The target is a nucleotidyltransferase domain from Bacteroidales.

Target sequence: MNRKELVKRLKYMIKSVAPNSQTILYGSEARGEAKQNSDIDILILVDKDTVSPMEEDVITAPIYDLEIETGTIISPIVMTRKAWEAAKRKTVFYYNVMKDGVLL

Starting nanobody, numbered sequentially along the chain: DVQLVESGGGLVQAGGSLRLSCAASGFTGRTILSYWGRQAPGKGREWVSGITERGGYGAYASSVKGRFTISRDNAKNTLYLQMNNLKPEDTALYYCARRTRDFFEFTVYWGQGTQVTVSS

Backbone model:
């Protein structure tokens, strides 16, 4: 499976487990600069007030299963939309995502 | 300090078996998944097998499926690779790796590797 197909599969899988989420691809994959061994970096924004570790695991577990099945490193971060908006201009992570992030 | 230390490699005849171990220490972040890779002389690195934190079984490269079994012992913080029916083409440096997450940071840690040599 090539990397574009993998990203597309990630989009649909995330919609299946978290239908009301928004997924942002960032980092080298979003810039079109990814190499064979590059991470696929994604931010998953959920429309909830809070996300427990268990709720996060529901979303990320199938992603990590896909990582070991494909041998491609996938780095998902799950946040509430509220927490993401509150993080504006306060974290290195915020700036990294905003630099090149692409809505999937 | 974070360490991954492989052991159990050695010289074995074709058809034989070895069990590799990877002892982990010093980790503070949450472990996401662990895996084994190998590198034969003059070749690139090859992914061999991986297991997720929640997984009850591993995924395997087609070249080793049915012959190798990945497992872990969380009480000992140790990852294993049981290798059966070994072939000369399995000769390589075998290394373990662990992916962790701490806040927004993902990190991959690598062991130094243990040599496996399969003779005919």
């Amino acid at each position: 499976m090539n990397r574009k197909e993998l990203v597309k599969r990630l989009k649909y899988m995330i919609k299946s487990v978290a239908p009301n989420s928004q997924t942002i691809l960032y980092g080298s994959e979003a810039r079109g600069e990814a190499k064979q061994n590059s991470d696929i970096d994604i931010l998953i924004l959920v429309d909830k007030d809070t996300v427990s570790p268990m709720e996060e695991d529901v979303i990320t577990a199938p992603i990590y299963d896909l990582e070991i099945e494909t041998g491609t490193i996938i780095s998902p971060i799950v946040m509430t939309r509220k927490a993401w908006e509150a993080a504006k201009r306060k974290t290195v992570f915020y700036y990294n995502v905003m630099k090149d992030g692409v809505l999937l | 300090d974070v360490q991954l230390v492989e052991s159990g490699g050695g010289l074995v005849q074709a058809g034989g078996s070895l069990r590799l171990s990877c002892a982990a220490s010093g980790f503070t972040g949450r472990t996401i998944l662990s895996y084994w890779g190998r590198q034969a002389p003059g070749k690139g690195r090859e992914w061999v097998s991986g297991i997720t934190e929640r997984g009850g079984y591993g995924a395997y490269a087609s070249s080793v499926k049915g012959r190798f079994t990945i497992s872990r012992d969380n009480a000992k913080n140790t990852l294993y690779l049981q290798m059966n029916n070994l072939k000369p083409e399995d000769t390589a440096l075998y290394y373990c790796a662990r992916r962790t997450r701490d806040f927004f940071e993902f990190t991959v840690y690598w062991g130094q590797g243990t040599q496996v040599t399969v003779s005919s």

Every structure and outcome here comes from computational prediction, and none is measured in an experiment.

Round 1 makes the edit F106R in the binder's CDR3. What happens when an aromatic ring gives way to a positive charge?

Prediction: A large predicted loss, so the starting design remains the current lead. F106 rests against target Y64, S75, P76 and I77, a largely nonpolar patch that probably suits a ring better than a charge. The variant cannot be placed reliably on the target, so its contacts are unknown.

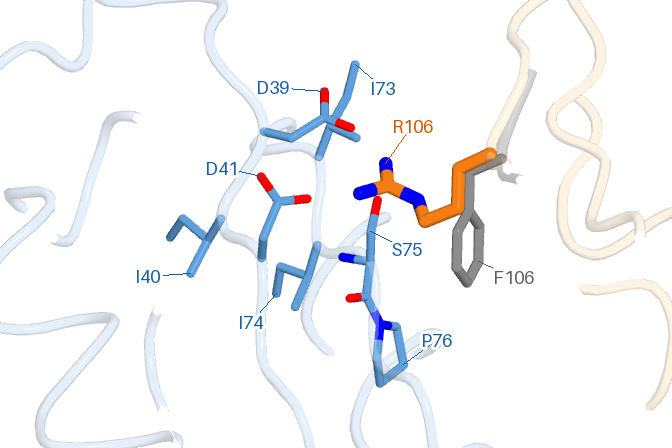
F106R overlaid on the earlier design's pose near target I74, S75 and P76, with the old side chain gray, the new one orange and target residues blue. Here and below, any dashes link polar atoms that lie close in one sampled model; only those that persist from model to model count as bonds in the text.

What does removing a charge from CDR3 do, as R101Q does in round 2?

Prediction: Predicted affinity holds about level, and the edit is not kept. R101 forms a salt bridge with target E56, whereas glutamine only grazes E56, Y64, P76 and I77. Binder L33 also picks up target Y64. The bridge appears dispensable.

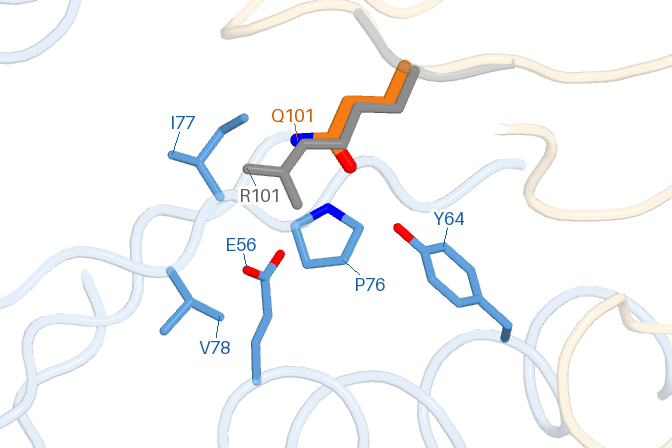
R101Q beside target E56, Y64, P76 and I77.

Round 3 tries I32T in CDR1. How does a smaller, more polar side chain fare?

Prediction: Binding is predicted to stay much the same, and I32 remains. Both residues lie against target Y64, perhaps because they share a branched shape. Binder R99 loses its packing against target E67 at no evident cost.

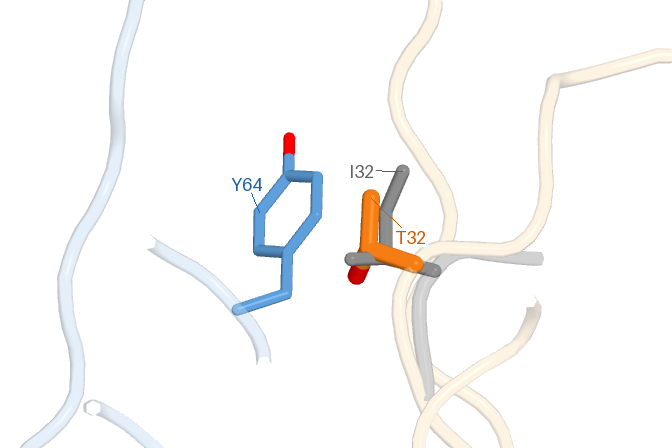
I32T next to target Y64.

What follows in round 4, when F106P puts proline into CDR3?

Prediction: Predicted affinity falls. No dependable binding arrangement emerges, so the cause is uncertain. Proline restricts the backbone and is probably too small to cover the target surface that phenylalanine spans between Y64 and I77.

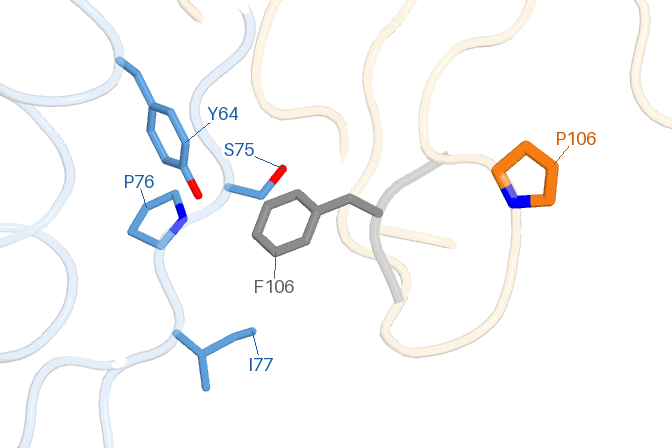
F106P overlaid on the earlier design's pose, with target Y64, S75, P76 and I77.

In round 5, R99A trims a CDR3 arginine to a methyl group. What is the effect?

Prediction: The edit is predicted to weaken binding greatly. R99 lies against target E67 and I73, forms a salt bridge with E67, and hydrogen bonds to S75 and the backbone of I74. An alanine side chain can supply none of those polar links, which may be why the variant has no trustworthy placement.

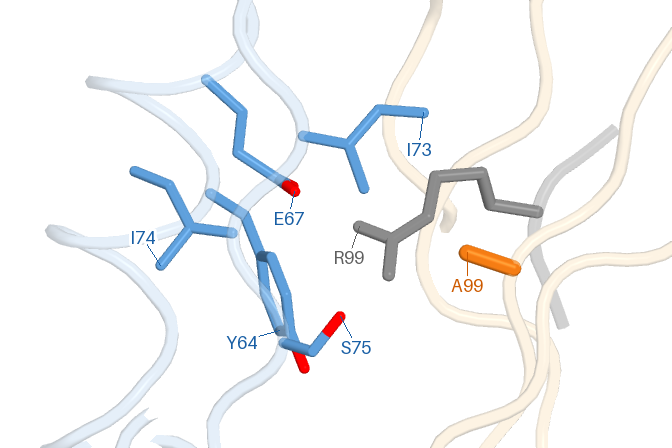
R99A among target E67, I73, I74 and S75.

Round 6 moves a side chain's branch point with L33I in CDR1. How does the design respond?

Prediction: Predicted affinity rises, and this variant becomes the current lead. L33 touches target E67 and I68; isoleucine keeps both and adds Y64. Binder Y35 gains a hydrogen bond to target E67, and binder T52 settles against target D65. The new shape seems to fit this helix more closely.

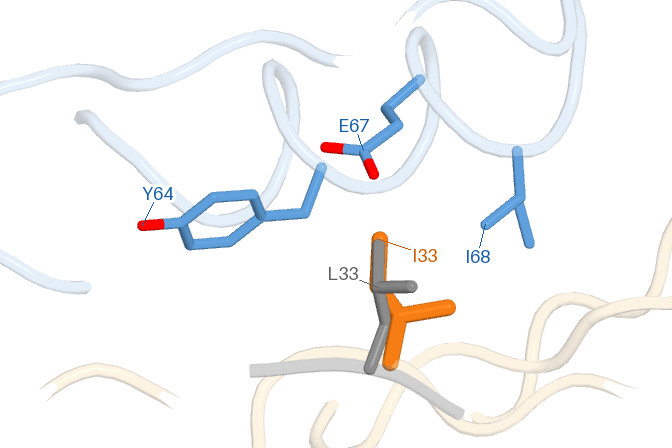
L33I against target Y64, E67 and I68.

With I33 carried forward, what does I32P do next door in round 7?

Prediction: A predicted loss. Proline still meets target Y64, but binder T52 no longer rests on target D65. Since threonine is tolerated at position 32, proline's constraint on the backbone is a likelier cause than its size.

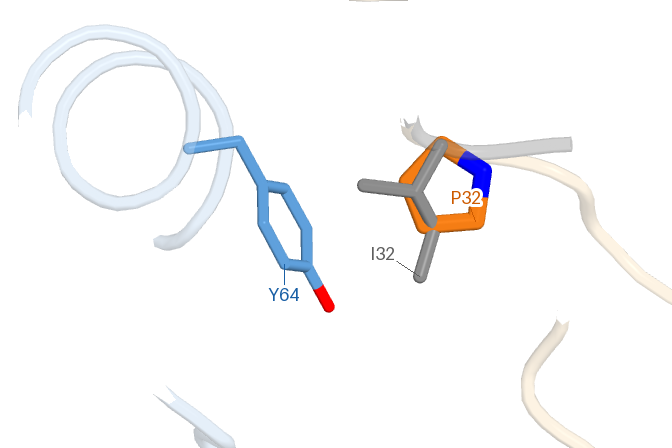
I32P next to target Y64.

Round 8 returns to CDR3 with F106Q. How does a neutral, polar side chain compare with the ring?

Prediction: Predicted affinity falls steeply, and the variant's position on the target is unresolved. Arginine, proline and glutamine all trail phenylalanine, suggesting that the target patch around Y64 and P76 needs a broad hydrophobic partner.

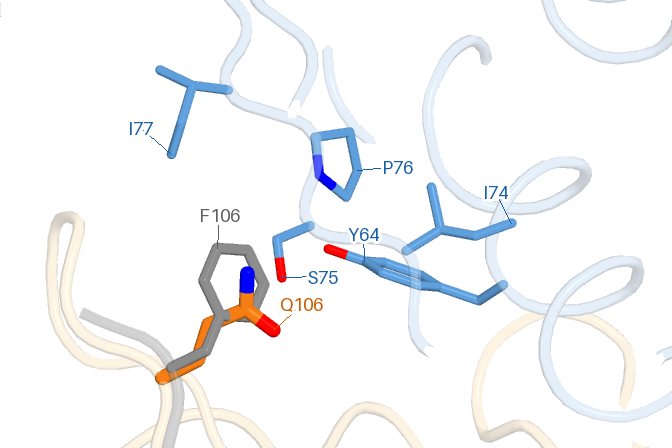
F106Q overlaid on the earlier design's pose, with target Y64, S75, P76 and I77.

What comes of exchanging a hydroxyl for an amide in CDR2, with T52N in round 9?

Prediction: Little change in predicted affinity, so T52 stays. Threonine nestles against target Y64, D65 and I68 and hydrogen bonds to D65. Asparagine retains only the hydrogen bond, and binder R54 loses its packing on target D57. A compact polar residue that reaches D65 may be enough.

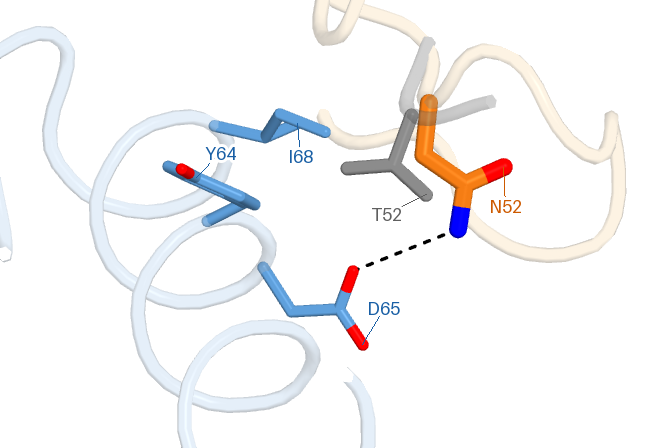
T52N near target Y64, D65 and I68.

Round 10 introduces G55R in CDR2. What does a long, charged side chain do where there was none?

Prediction: It is predicted to strengthen binding, and R55 joins I33 in the current lead. Glycine has no lasting contact, while arginine lies along target A61 and P62 and forms a salt bridge with D65. Binder R54 also gains contact with target A61. Arginine plausibly suits both the nonpolar and the acidic parts of this helix.

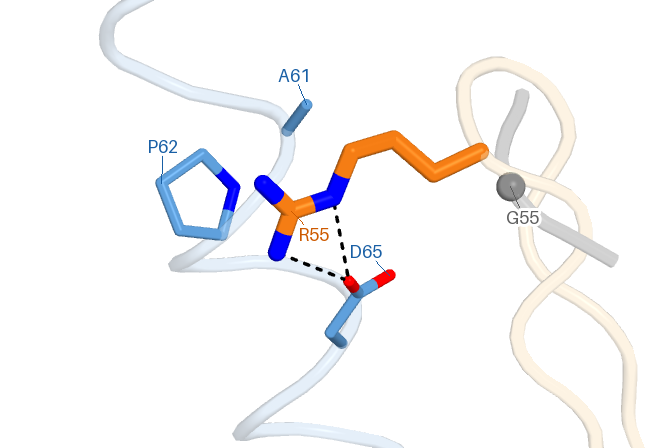
G55R beside target A61, P62 and D65.

How does a ring fare in CDR2 when round 11 tries T52H?

Prediction: The predicted loss is large. Histidine touches target Y64 and I68 but gives up D65, hydrogen bond included. Binder R54, R55 and F106 lose their packing on target A61, P62 and Y64 respectively, while binder W47 meets target G71. Unlike asparagine, the bulky ring appears to shift the wider interface.

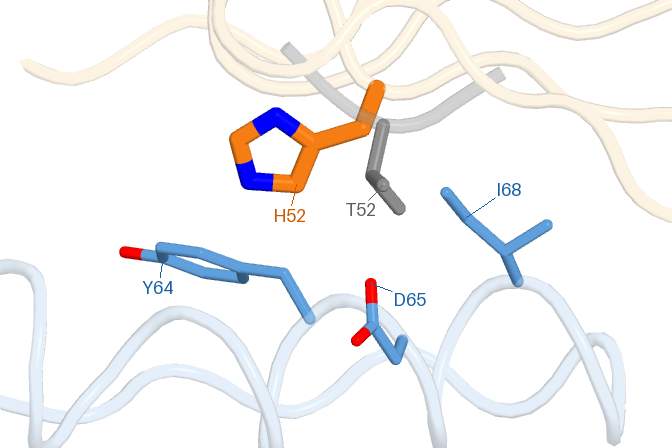
T52H near target Y64, D65 and I68.

Round 12 swaps one positive residue for another in CDR3. What does R99K do?

Prediction: It is predicted to diminish binding. Lysine preserves the packing and salt bridge with target E67 and the hydrogen bond to the I74 backbone. It lacks the bond to target S75 and the bridge to D39 that arginine makes in the current lead. Arginine's forked tip probably serves more partners at once.

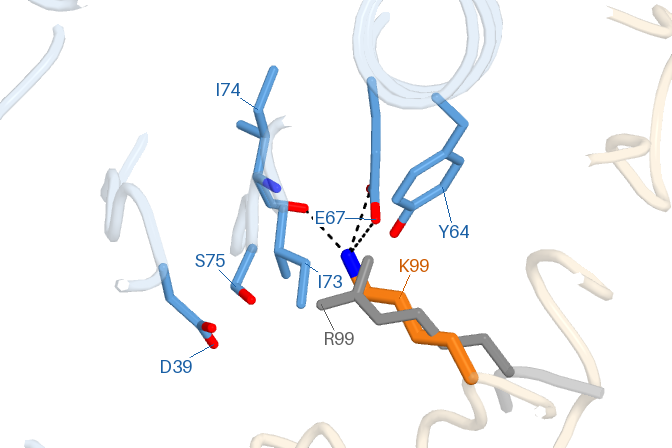
R99K among target D39, E67, I74 and S75.

What happens when G58T replaces a CDR2 glycine in round 13?

Prediction: A predicted gain, and T58 enters the current lead alongside I33 and R55. Glycine makes no consistent contact, and threonine merely brushes target I68. The contacts do not explain the result, though reduced backbone flexibility is one possibility.

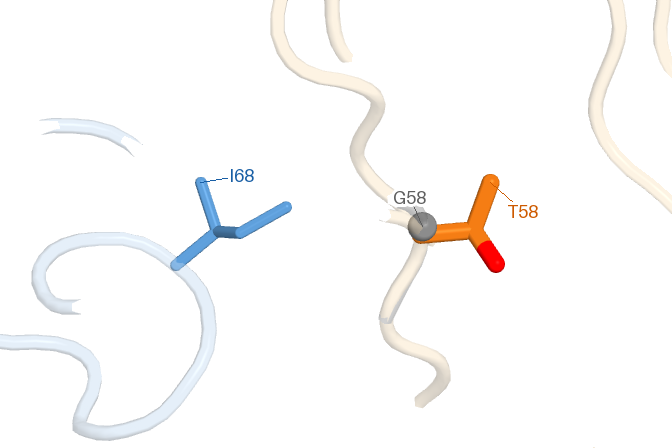
G58T near target I68.

Round 14 revisits CDR1 with I33P. Where does that leave the design?

Prediction: Predicted affinity falls sharply. Proline keeps target Y64 and I68 but loses E67. Binder R99 loses its packing on target E67 and its bridge to D39, and binder R55 comes away from target A61. Proline may distort the loop enough to unsettle its neighbours.

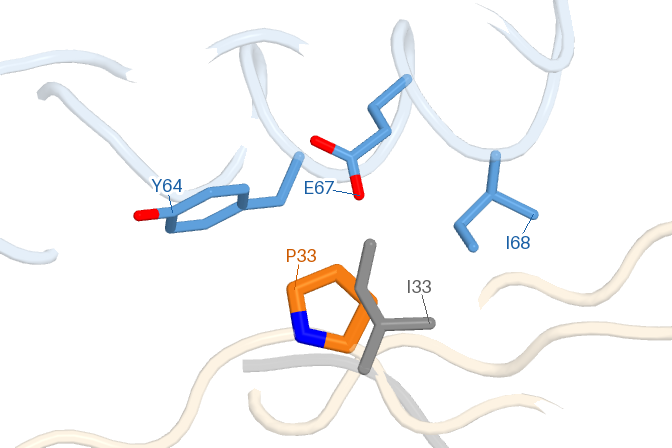
I33P against target Y64, E67 and I68.

With T58 now present, what does restoring a CDR2 glycine through R55G do in round 15?

Prediction: The reversal is predicted to weaken binding. Arginine's contacts with target A61, P62 and D65 vanish. Binder T52 also loses its packing on target D65, and binder R99 its bridge to target D39. This agrees with round 10.

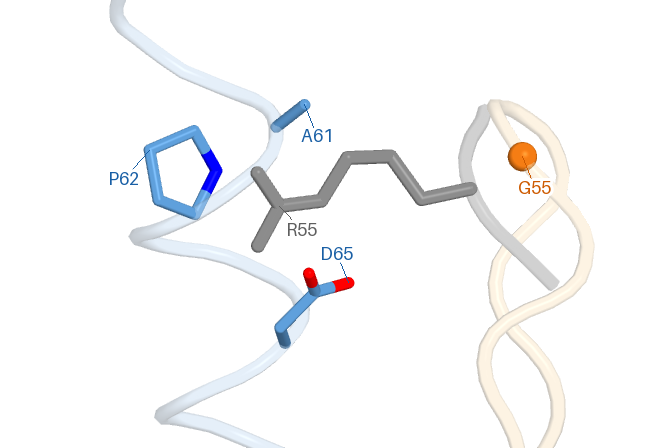
R55G beside target A61, P62 and D65.

And what of an aromatic side chain there, R55Y, in round 16?

Prediction: Predicted affinity falls. Tyrosine reaches target A61 but neither touches P62 nor bridges to D65. Binder T52 loses both its packing and its hydrogen bond with target D65, and binder R54 leaves target A61. Bulk alone seems a poor substitute for positive charge.

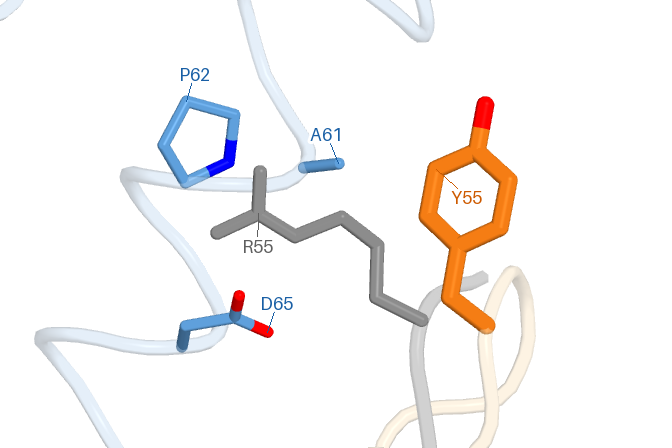
R55Y beside target A61, P62 and D65.

Round 17 shortens a CDR3 side chain with R101T. What results?

Prediction: Predicted affinity is essentially unchanged, and the edit is set aside. R101 bridges to target E56 and hydrogen bonds to the P76 backbone, while threonine holds no stable contact. Binder R99, F104 and F106 also lose links to target D39, F93 and I77 respectively. The contacts leave this tolerance unexplained, but it echoes R101Q.

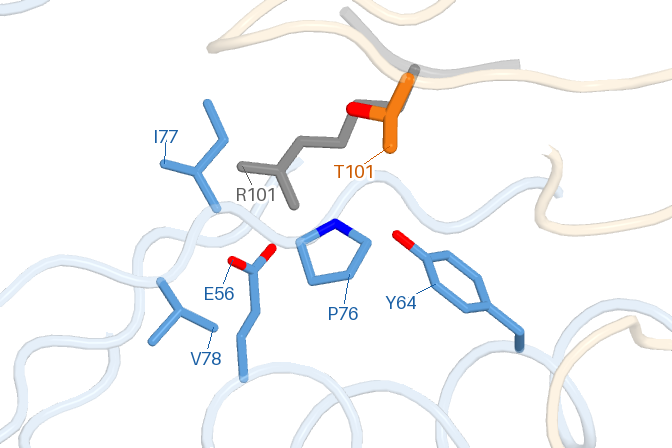
R101T beside target E56, Y64, P76 and I77.

What does adding a small polar side chain to CDR1 do, with G29S in round 18?

Prediction: Neither a clear predicted gain nor a loss, so G29 stays. Neither residue engages the target consistently, which probably explains the indifference.

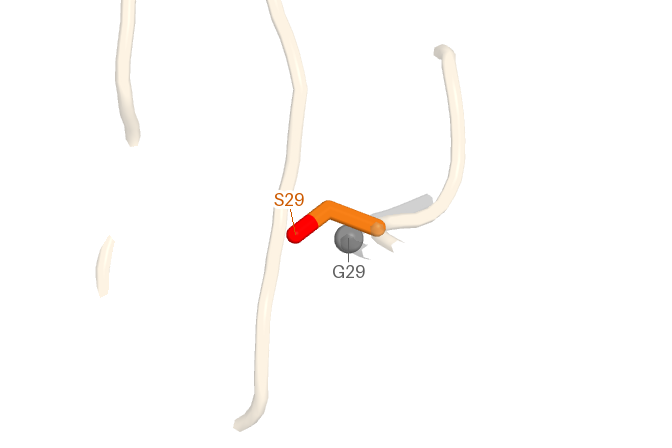
G29S, with no target residue close enough to be drawn.

The best design overall is L33I + G55R + G58T. Together these edits are predicted to boost binding greatly over the start, and the interface is modelled with confidence.

Final sequence: DVQLVESGGGLVQAGGSLRLSCAASGFTGRTIISYWGRQAPGKGREWVSGITERRGYTAYASSVKGRFTISRDNAKNTLYLQMNNLKPEDTALYYCARRTRDFFEFTVYWGQGTQVTVSS

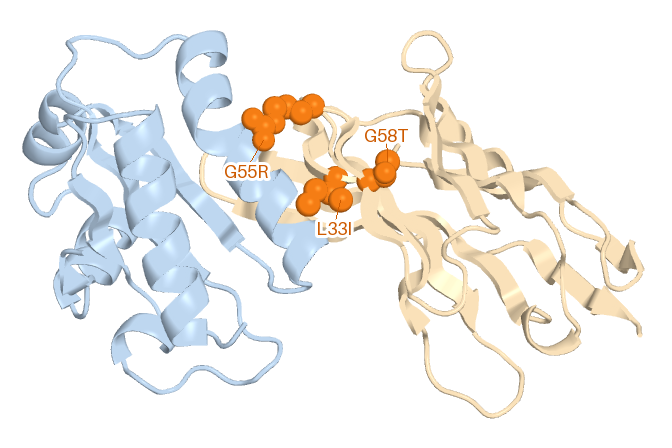
The whole final complex, with the target pale blue, the binder pale orange and side chains that differ from the start as orange spheres.

What, then, does this target want from a binder? Along the target strand from I74 to I77, the predictions favor two CDR3 anchors: phenylalanine at 106 to cover the nonpolar surface, and arginine at 99 to link target D39, E67, I74 and S75. Even lysine is an incomplete substitute for that arginine.

Against the target helix from A61 to I68, they favor isoleucine at binder position 33, a compact residue at 52 that hydrogen bonds to target D65, and arginine at 55 to pair with the same aspartate. Threonine is preferred to glycine at binder position 58, for reasons that remain unclear.

The binder has more freedom elsewhere, tolerating serine at 29, threonine at 32, and glutamine or threonine at 101. The predictions argue against proline at 32, 33 or 106, histidine at 52, charged or polar replacements for F106, and giving up arginine at 55 or 99.